# Shaping a minibinder against an Achromobacter phosphohydrolase

A helical methionine, offering a flexible, sulfur-containing side chain to any approaching partner, marked the site on this Achromobacter phosphohydrolase. Other methionines, a leucine and a phenylalanine joined it in a nonpolar patch bordered by polar and charged residues.

Target sequence: MAKAIARTSSRYPFDFANPDPRHVDIVDIALGLSKECRWNGQLPPDEFLSVAQHCVMASQMLPPDLQFEGLLHDGEEAYVRDLASPIKSLIPQYVSLAAGITRAIRIRFDLPLEHHSSEVKDVDRNLQRMEEGAIFGNEPKFELWSPRQAFERFIGRFNELYPAHLERLREQGVRTYHDRLVAHSEAPADLVEVSSIERPPRESFTG

Starting minibinder, 73 residues: SERQKTLFALQMAYRMLSTGKSAKSVKRMLESYADDLMPDDEDFKKFIDELPDDAEEMKKKIKKRIKKVKRER

The predicted pose of the binder on its target:
Amino acid sequence: MAKAIARTSSRYPFDFANPDPRHVDIVDIALGLSKECRWNGQLPPDEFLSVAQHCVMASQMLPPDLQFEGLLHDGEEAYVRDLASPIKSLIPQYVSLAAGITRAIRIRFDLPLEHHSSEVKDVDRNLQRMEEGAIFGNEPKFELWSPRQAFERFIGRFNELYPAHLERLREQGVRTYHDRLVAHSEAPADLVEVSSIERPPRESFTG
Amino acid sequence: SERQKTLFALQMAYRMLSTGKSAKSVKRMLESYADDLMPDDEDFKKFIDELPDDAEEMKKKIKKRIKKVKRER
């Protein structure tokens, strides 16, 4: 069976058809989103609004306990891009691929698997309307970030939000996927021996 | 761009209230936003602190503030 694998900046082999949460890397997401233009690229000639900027702004408009979910709500678009809704409705296979990638991201970062919180959906919708008004209409303008600024601010926001997200889950008694990754990497050789079968040659995930 | 950040936050707050979000939820969002993006803007923080607990009254005050900020240069 042929695999639908793409090169990523982290060099993890990302299989679009069967995404592995272990291959989801936040730097890959930030790089992809910071160069993905919203509104199908139909902004005025000198304007660029990245999905990364949108995600950071969405996180800033949410209560603290939902900010991390807001930051990552469009994370799959780093891999499958930001297709206009009319196009998505014509391509159900795209929707299925995007859903699988979303699930892998949510597993990787310990986010709800089924759907966005209603608050995140509301902010996303309201932010879209405010973007539309500022770019195409008469609403107050906001600063548009360069791809580099968007990348740096997305990573910075992740670094602000992710530790608090993990701590909230641990206080609820959740054994996070993050904790499982750390425990697996630090397991004694004897415990890892159960799964220490030589791996096929490929790029190291630890760098 | 402090003016732009203020207008954007106020407009989001107004939209949230218009869609039925509680005054408490909106105030929490504004507090978090101000702390993150405008930590030294004491006038804006004071405005947030003085917002009423009633959603309709909060909405009126936010709308008036939006108009005031739009007139400023």
């Amino acid at each position: 069976m042929a695999k639908a694998i793409a090169r990523t900046s982290s060099r993890y082999p990302f299989d679009f058809a069967n995404p592995d949460p272990r291959h989801v890397d936040i730097v890959d997401i930030a790089l992809g989103l910071s160069k993905e233009c919203r509104w199908n690229g139909q902004l005025p000639p000198d304007e660029f609004l990245s999905v990364a900027q949108h995600c950071v702004m969405a996180s800033q408009m949410l209560p603290p306990d939902l900010q991390f979910e807001g930051l990552l709500h469009d994370g799959e678009e780093a891999y499958v891009r930001d297709l206009a809704s009319p196009i998505k409705s014509l391509i159900p296979q795209y929707v299925s691929l995007a859903a699988g990638i979303t699930r892998a991201i949510r597993i990787r970062f310990d986010l709800p698997l089924e759907h966005h919180s209603s608050e995140v959906k509301d902010v996303d919708r309201n932010l879209q309307r405010m973007e539309e008004g500022a770019i195409f209409g008469n609403e107050p303008k906001f600063e548009l970030w360069s791809p580099r600024q968007a990348f740096e601010r997305f990573i910075g926001r992740f670094n602000e939000l992710y530790p608090a997200h993990l701590e909230r889950l641990r206080e609820q008694g959740v054994r996070t996927y993050h904790d499982r990754l750390v425990a697996h990497s630090e397991a004694p050789a004897d415990l890892v021996e159960v799964s220490s079968i030589e791996r096929p040659p490929r790029e190291s995930f630890t760098g | 761009s402090e003016r732009q950040k203020t207008l954007f936050a106020l407009q989001m707050a107004y939209r949230m209230l218009s869609t039925g979000k509680s005054a408490k939820s909106v105030k929490r969002m504004l507090e978090s936003y101000a702390d993150d993006l405008m930590p030294d803007d004491e006038d804006f923080k004071k405005f947030i602190d003085e917002l009423p607990d009633d959603a309709e009254e909060m909405k009126k005050k936010i709308k008036k503030r939006i108009k005031k900020v739009k007139r400023e240069r």

All structures and binding outcomes here were computed rather than measured, reflecting a model's assessment of the interface.

At the start, binder helix 1 laid F8 and M12 against the target's M61, L127 and M130, while helix 2 brought M29 and Y33 to the same M61. Each step made one or two replacements in the parent sequence, the best design up to that point.

## The polar edge of helix 2

The first step combined R28Y and D36K in helix 2 and was predicted to weaken binding greatly. Binder R28 had formed a salt bridge with target D65, and binder D36 another with target R157. The variant had no reliable placement on the target. Removing one charge and reversing the other probably spoiled these pairings, though the effects could not be separated. The starting design remained the parent sequence.

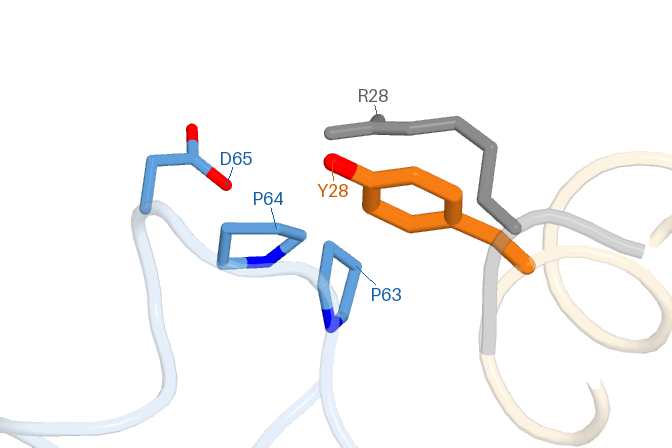
R28Y beside target P63, P64 and D65, with the old side chain in gray, the new one in orange and target residues in blue. In every panel, a dashed line is a polar contact in that particular model; the text counts only contacts that most of the models share.

With S25N, also in helix 2, the modelled interface improved. Serine had only grazed target P63, whereas the longer asparagine rested against it and hydrogen-bonded to target E119, suggesting that the extra reach helped. Binder M12 and M16 also gained contact with target V123, and binder Q4 bonded to the backbone of target K141. N25 was carried forward.

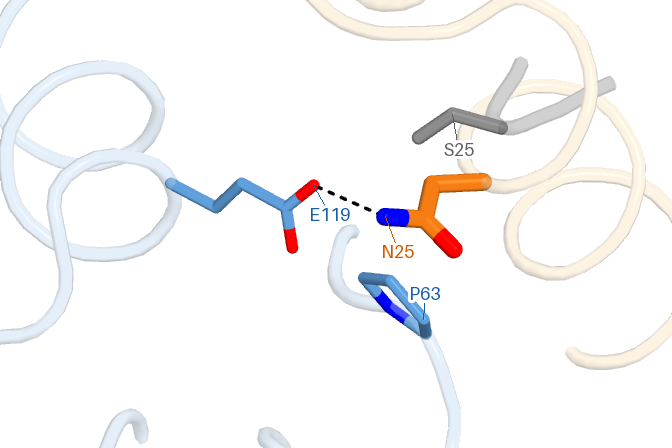
S25N with target P63 and E119.

Further along the helix, S32A was predicted to weaken binding. Alanine still touched target P64 but lacked the hydroxyl that had bonded to target Q67, a plausible source of the cost. Binder M12 also lost contact with target V123. The parent sequence kept S32.

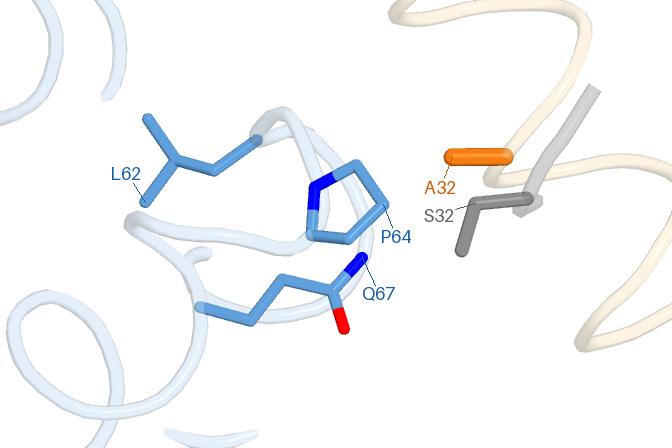
S32A near target L62, P64 and Q67.

## The methionine patch and its border

Replacing F8 in helix 1 and Y33 in helix 2 with glutamine (F8Q, Y33Q) made the modelled interface deteriorate sharply. The phenylalanine had covered target M57, M61, M130 and F142, and the tyrosine had leaned on target Q60 and M61. No dependable bound arrangement emerged. Polar amides were presumably poor substitutes for broad rings on this greasy surface, although neither replacement was tested alone. Both were discarded.

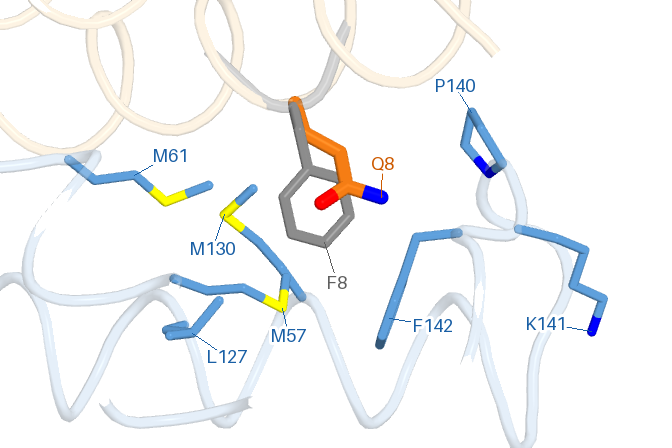
F8Q, overlaid on the parent's pose, with target M57, M61, L127, M130, P140, K141 and F142.

The next step paired Q4E with R15G in helix 1, and predicted binding became much weaker. Binder Q4 had bonded to the backbone of target K141, while binder R15 had lain against target N126 and M130, close to the like charge of target R129. The variant could not be positioned with confidence, so there were no new contacts to explain the result. The parent sequence stood.

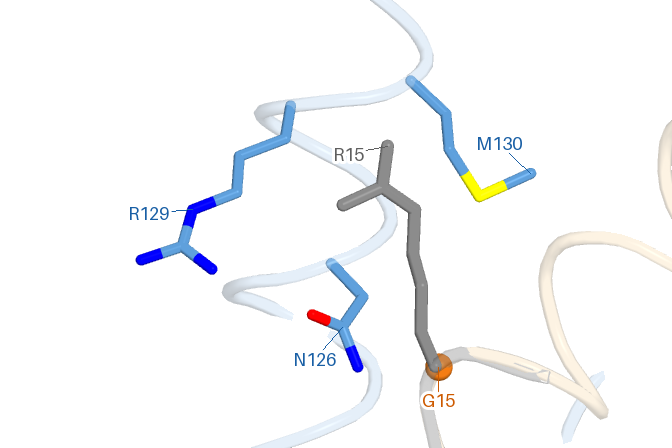
R15G, overlaid on the parent's pose, with target N126, R129 and M130.

Combining R15G with M12V, one helical turn away, was also predicted to weaken binding severely. Binder M12 had stretched across target M61, V123, N126, L127 and M130. A short, branched valine probably could not span that surface, but the variant's placement was uncertain and the glycine may have contributed. Neither replacement was kept.

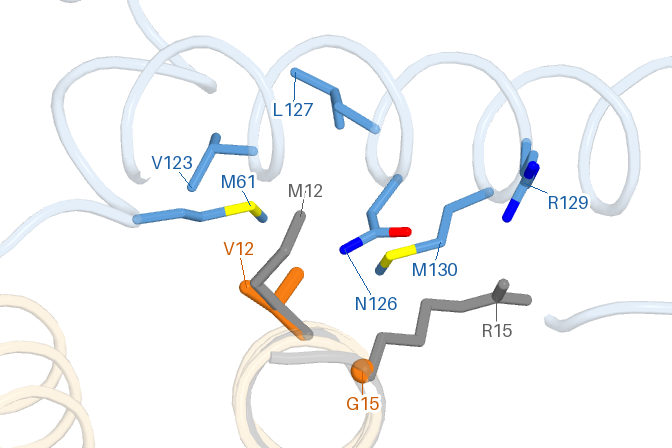
M12V and R15G, overlaid on the parent's pose, with target M61, V123, N126, L127, R129 and M130.

## Around the target's E139 loop

Q11K in helix 1 caused the modelled interface to deteriorate. Glutamine had touched target M130 and hydrogen-bonded to target E139. Lysine kept the M130 contact, reached target P140 and formed a salt bridge with E139, which now also paired with binder R15. However, binder Q4 let go of target K141, and binder F8 lost target M61. These losses may have outweighed the new charge pairs, and the variant was set aside.

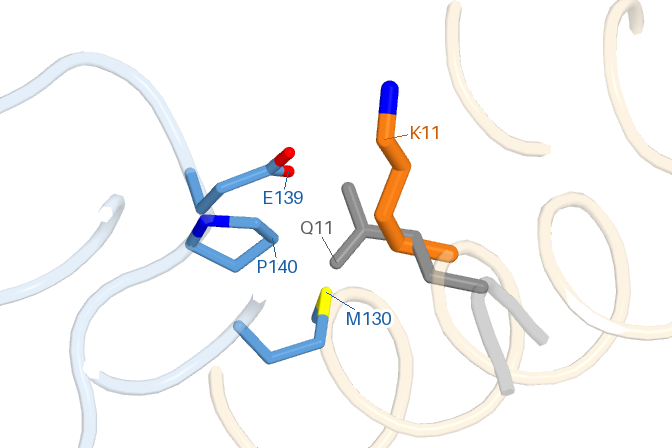
Q11K with target M130, E139 and P140.

When Q11K was accompanied by D36N in helix 2, binding was predicted to strengthen. Binder K11 again paired with target E139. Binder N36 exchanged the aspartate's salt bridge to target R157 for a hydrogen bond, and it also settled against target Q60 and bonded to its backbone. Elsewhere, binder R28 paired with target E119 and binder M16 met target N126.

Since Q11K alone had been unfavorable in the same parent sequence, D36N made the difference. The likely reason was that an amide can donate a hydrogen bond to a backbone carbonyl, which a carboxylate cannot. Both replacements were adopted.

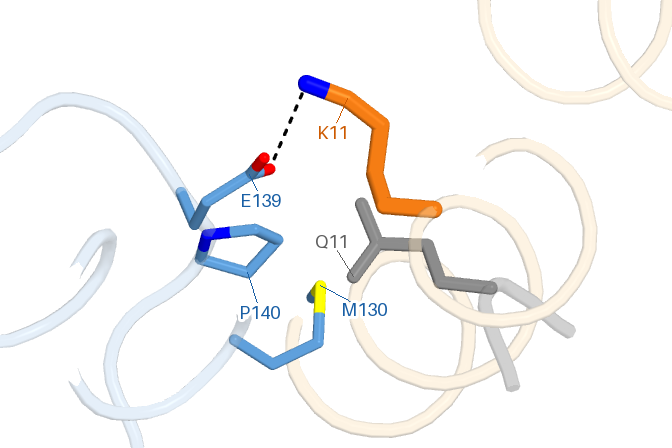
Q11K in the paired variant, with target M130, E139 and P140.

A9G and R15G put two glycines into helix 1, and the modelled interface improved. Position 9 had no stable target contact before or after. Binder R15 had touched target N126 and R129 and paired with target E139, whereas glycine scarcely reached the first two. Binder S32 also lost hydrogen bonds to target Q60 and Q67.

The contacts did not explain the gain, and glycine usually destabilizes helices. Given the earlier pairs containing R15G, its effect may have depended on the surrounding sequence. Both glycines entered the parent sequence.

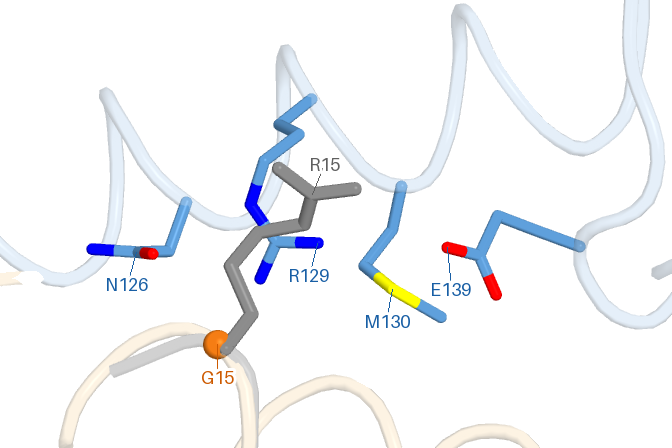
R15G with target N126, R129, M130 and E139.

## The target's helical surface from E119 to M130

M12H in helix 1, together with R28A in helix 2, was predicted to weaken binding drastically. Binder M12 had occupied the nonpolar patch, and binder R28 had rested on target P63 while pairing with target E119. The model found no convincing fit for the variant. A rigid, polar histidine may have suited the patch poorly, and alanine could not form the salt bridge, so either could have been responsible. Both were rejected.

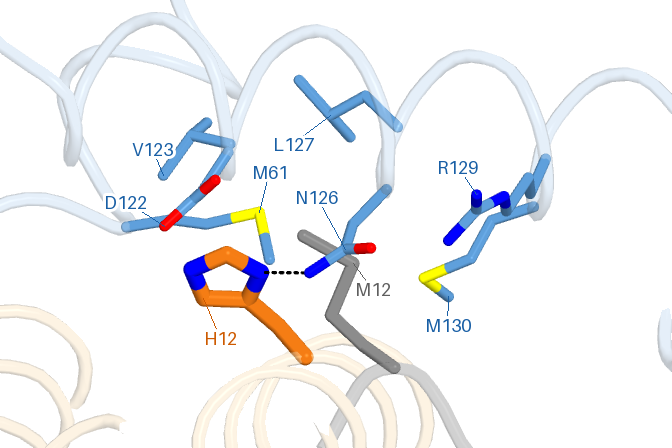
M12H, overlaid on the parent's pose, with target M61, D122, V123, N126, L127, R129 and M130.

In the loop between binder helices 1 and 2, K21S was predicted to strengthen binding. Lysine's salt bridge with target D122 gave way to a hydrogen bond from serine to the same residue. A short side chain may have held this partner at a smaller cost in conformational freedom. S21 was retained.

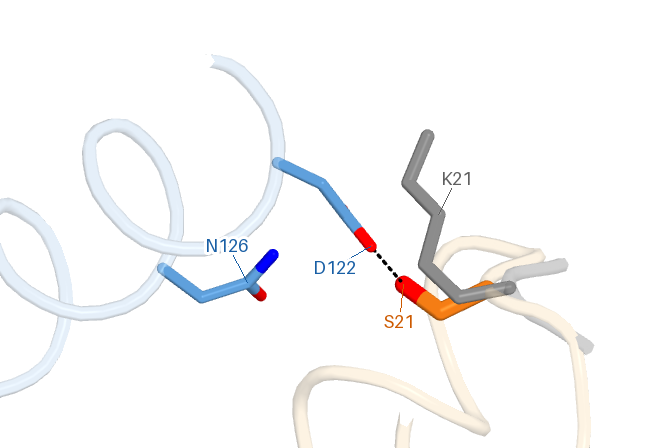
K21S beside target D122 and N126.

The modelled interface deteriorated markedly when M12V was combined with N25S, a return to the original helix 2 residue. Valine touched target M61 and M130 but lost the methionine's contacts with target V123, N126 and L127. Serine still met target E119 and hydrogen-bonded to it. The reduced coverage at position 12 seemed the likelier cause, although serine had also been less favorable than asparagine earlier. The parent sequence kept M12 and N25.

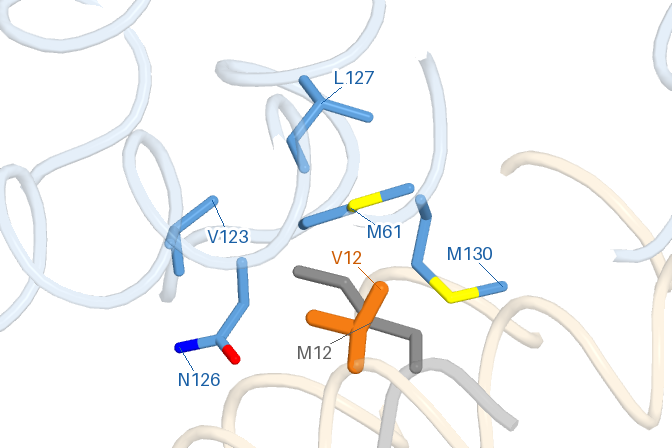
M12V with target M61, V123, N126, L127 and M130.

## Binder helices 1, 3 and 4

Tried alone, Q4E in helix 1 left predicted binding about the same. By this stage the glutamine only brushed target P140 and K141, and glutamate did likewise, so there was apparently little to gain or lose. Q4 stayed.

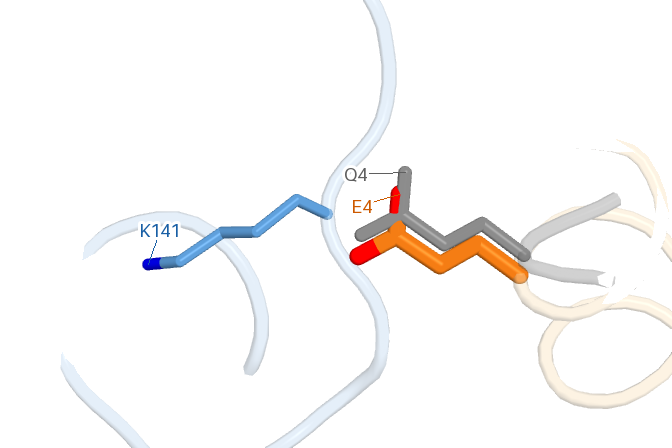
Q4E beside target K141.

After I48V in helix 3, the modelled interface was neither appreciably better nor worse. Neither side chain made lasting contact with the target, and a salt bridge that appeared between binder R28 and target D65 brought no evident benefit. The replacement was not adopted.

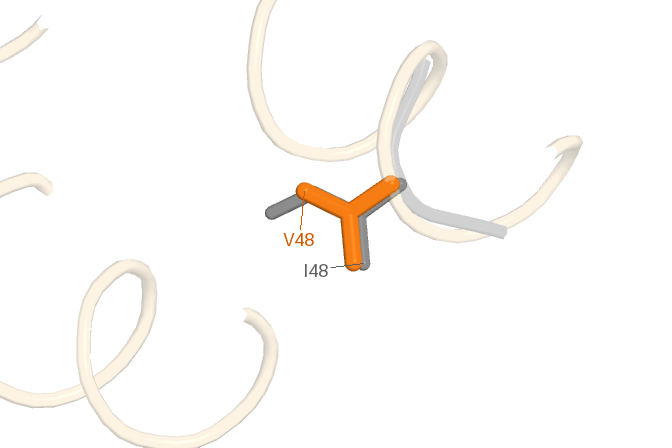
I48V, with no target residue close enough to be drawn.

K68R in helix 4 made essentially no difference to predicted binding. It preserved a positive charge at a position with no steady target contact, which probably explained the result. The parent sequence was unchanged.

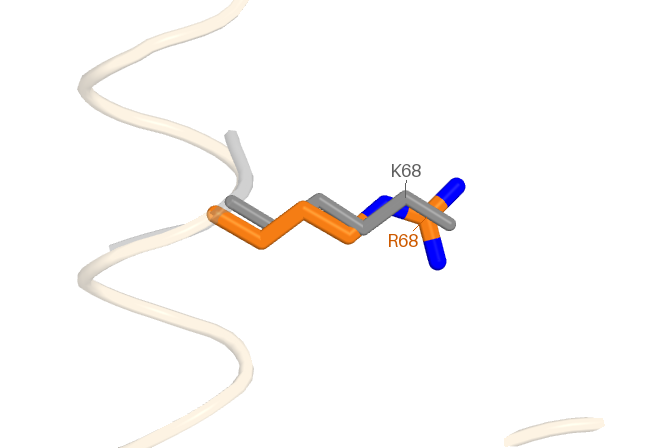
K68R, with no target residue near enough to appear.

## The interface as a whole

The best design was the one reached at the K21S step. It carried A9G, Q11K, R15G, K21S, S25N and D36N, and was predicted to bind far more strongly than the starting design, with a confidently modelled interface.

Final sequence: SERQKTLFGLKMAYGMLSTGSSAKNVKRMLESYADNLMPDDEDFKKFIDELPDDAEEMKKKIKKRIKKVKRER

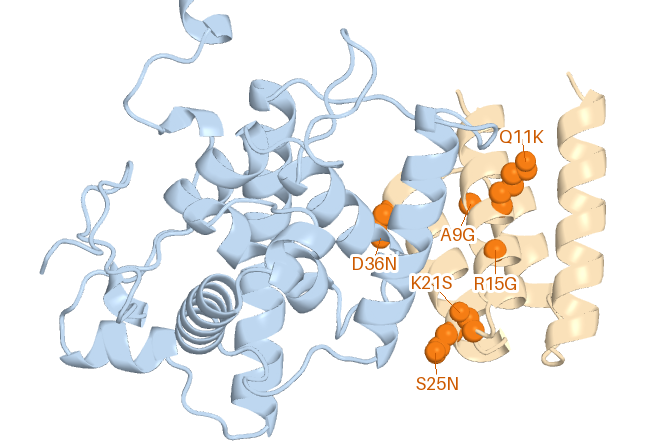
The final complex, with the target in pale blue, the binder in pale orange and side chains that differ from the start as orange spheres.

The predictions favored a large nonpolar center on the binder: an aromatic F8 over target M61, L127, M130 and F142, and a long, flexible M12 across target V123, N126, L127 and M130. Binder Y33 and M29 covered target M61, and binder L7 touched target P140, though M29 and L7 were never varied.

Around that center, they favored compact, neutral polar side chains: binder S21 facing target D122, N25 facing target E119, S32 facing target Q67, and N36 linking target Q60 and R157. Binder K11 and R28 complemented target E139 and E119, respectively, but extra salt bridges did not guarantee a predicted gain, and K11 was accepted only alongside N36.

The predictions argued against removing the binder's S32 hydroxyl. On the evidence of paired replacements, they also disfavored shortening M12 or making it polar, exchanging F8 and Y33 for amides, and removing the charge at position 28 while placing a positive one opposite target R157.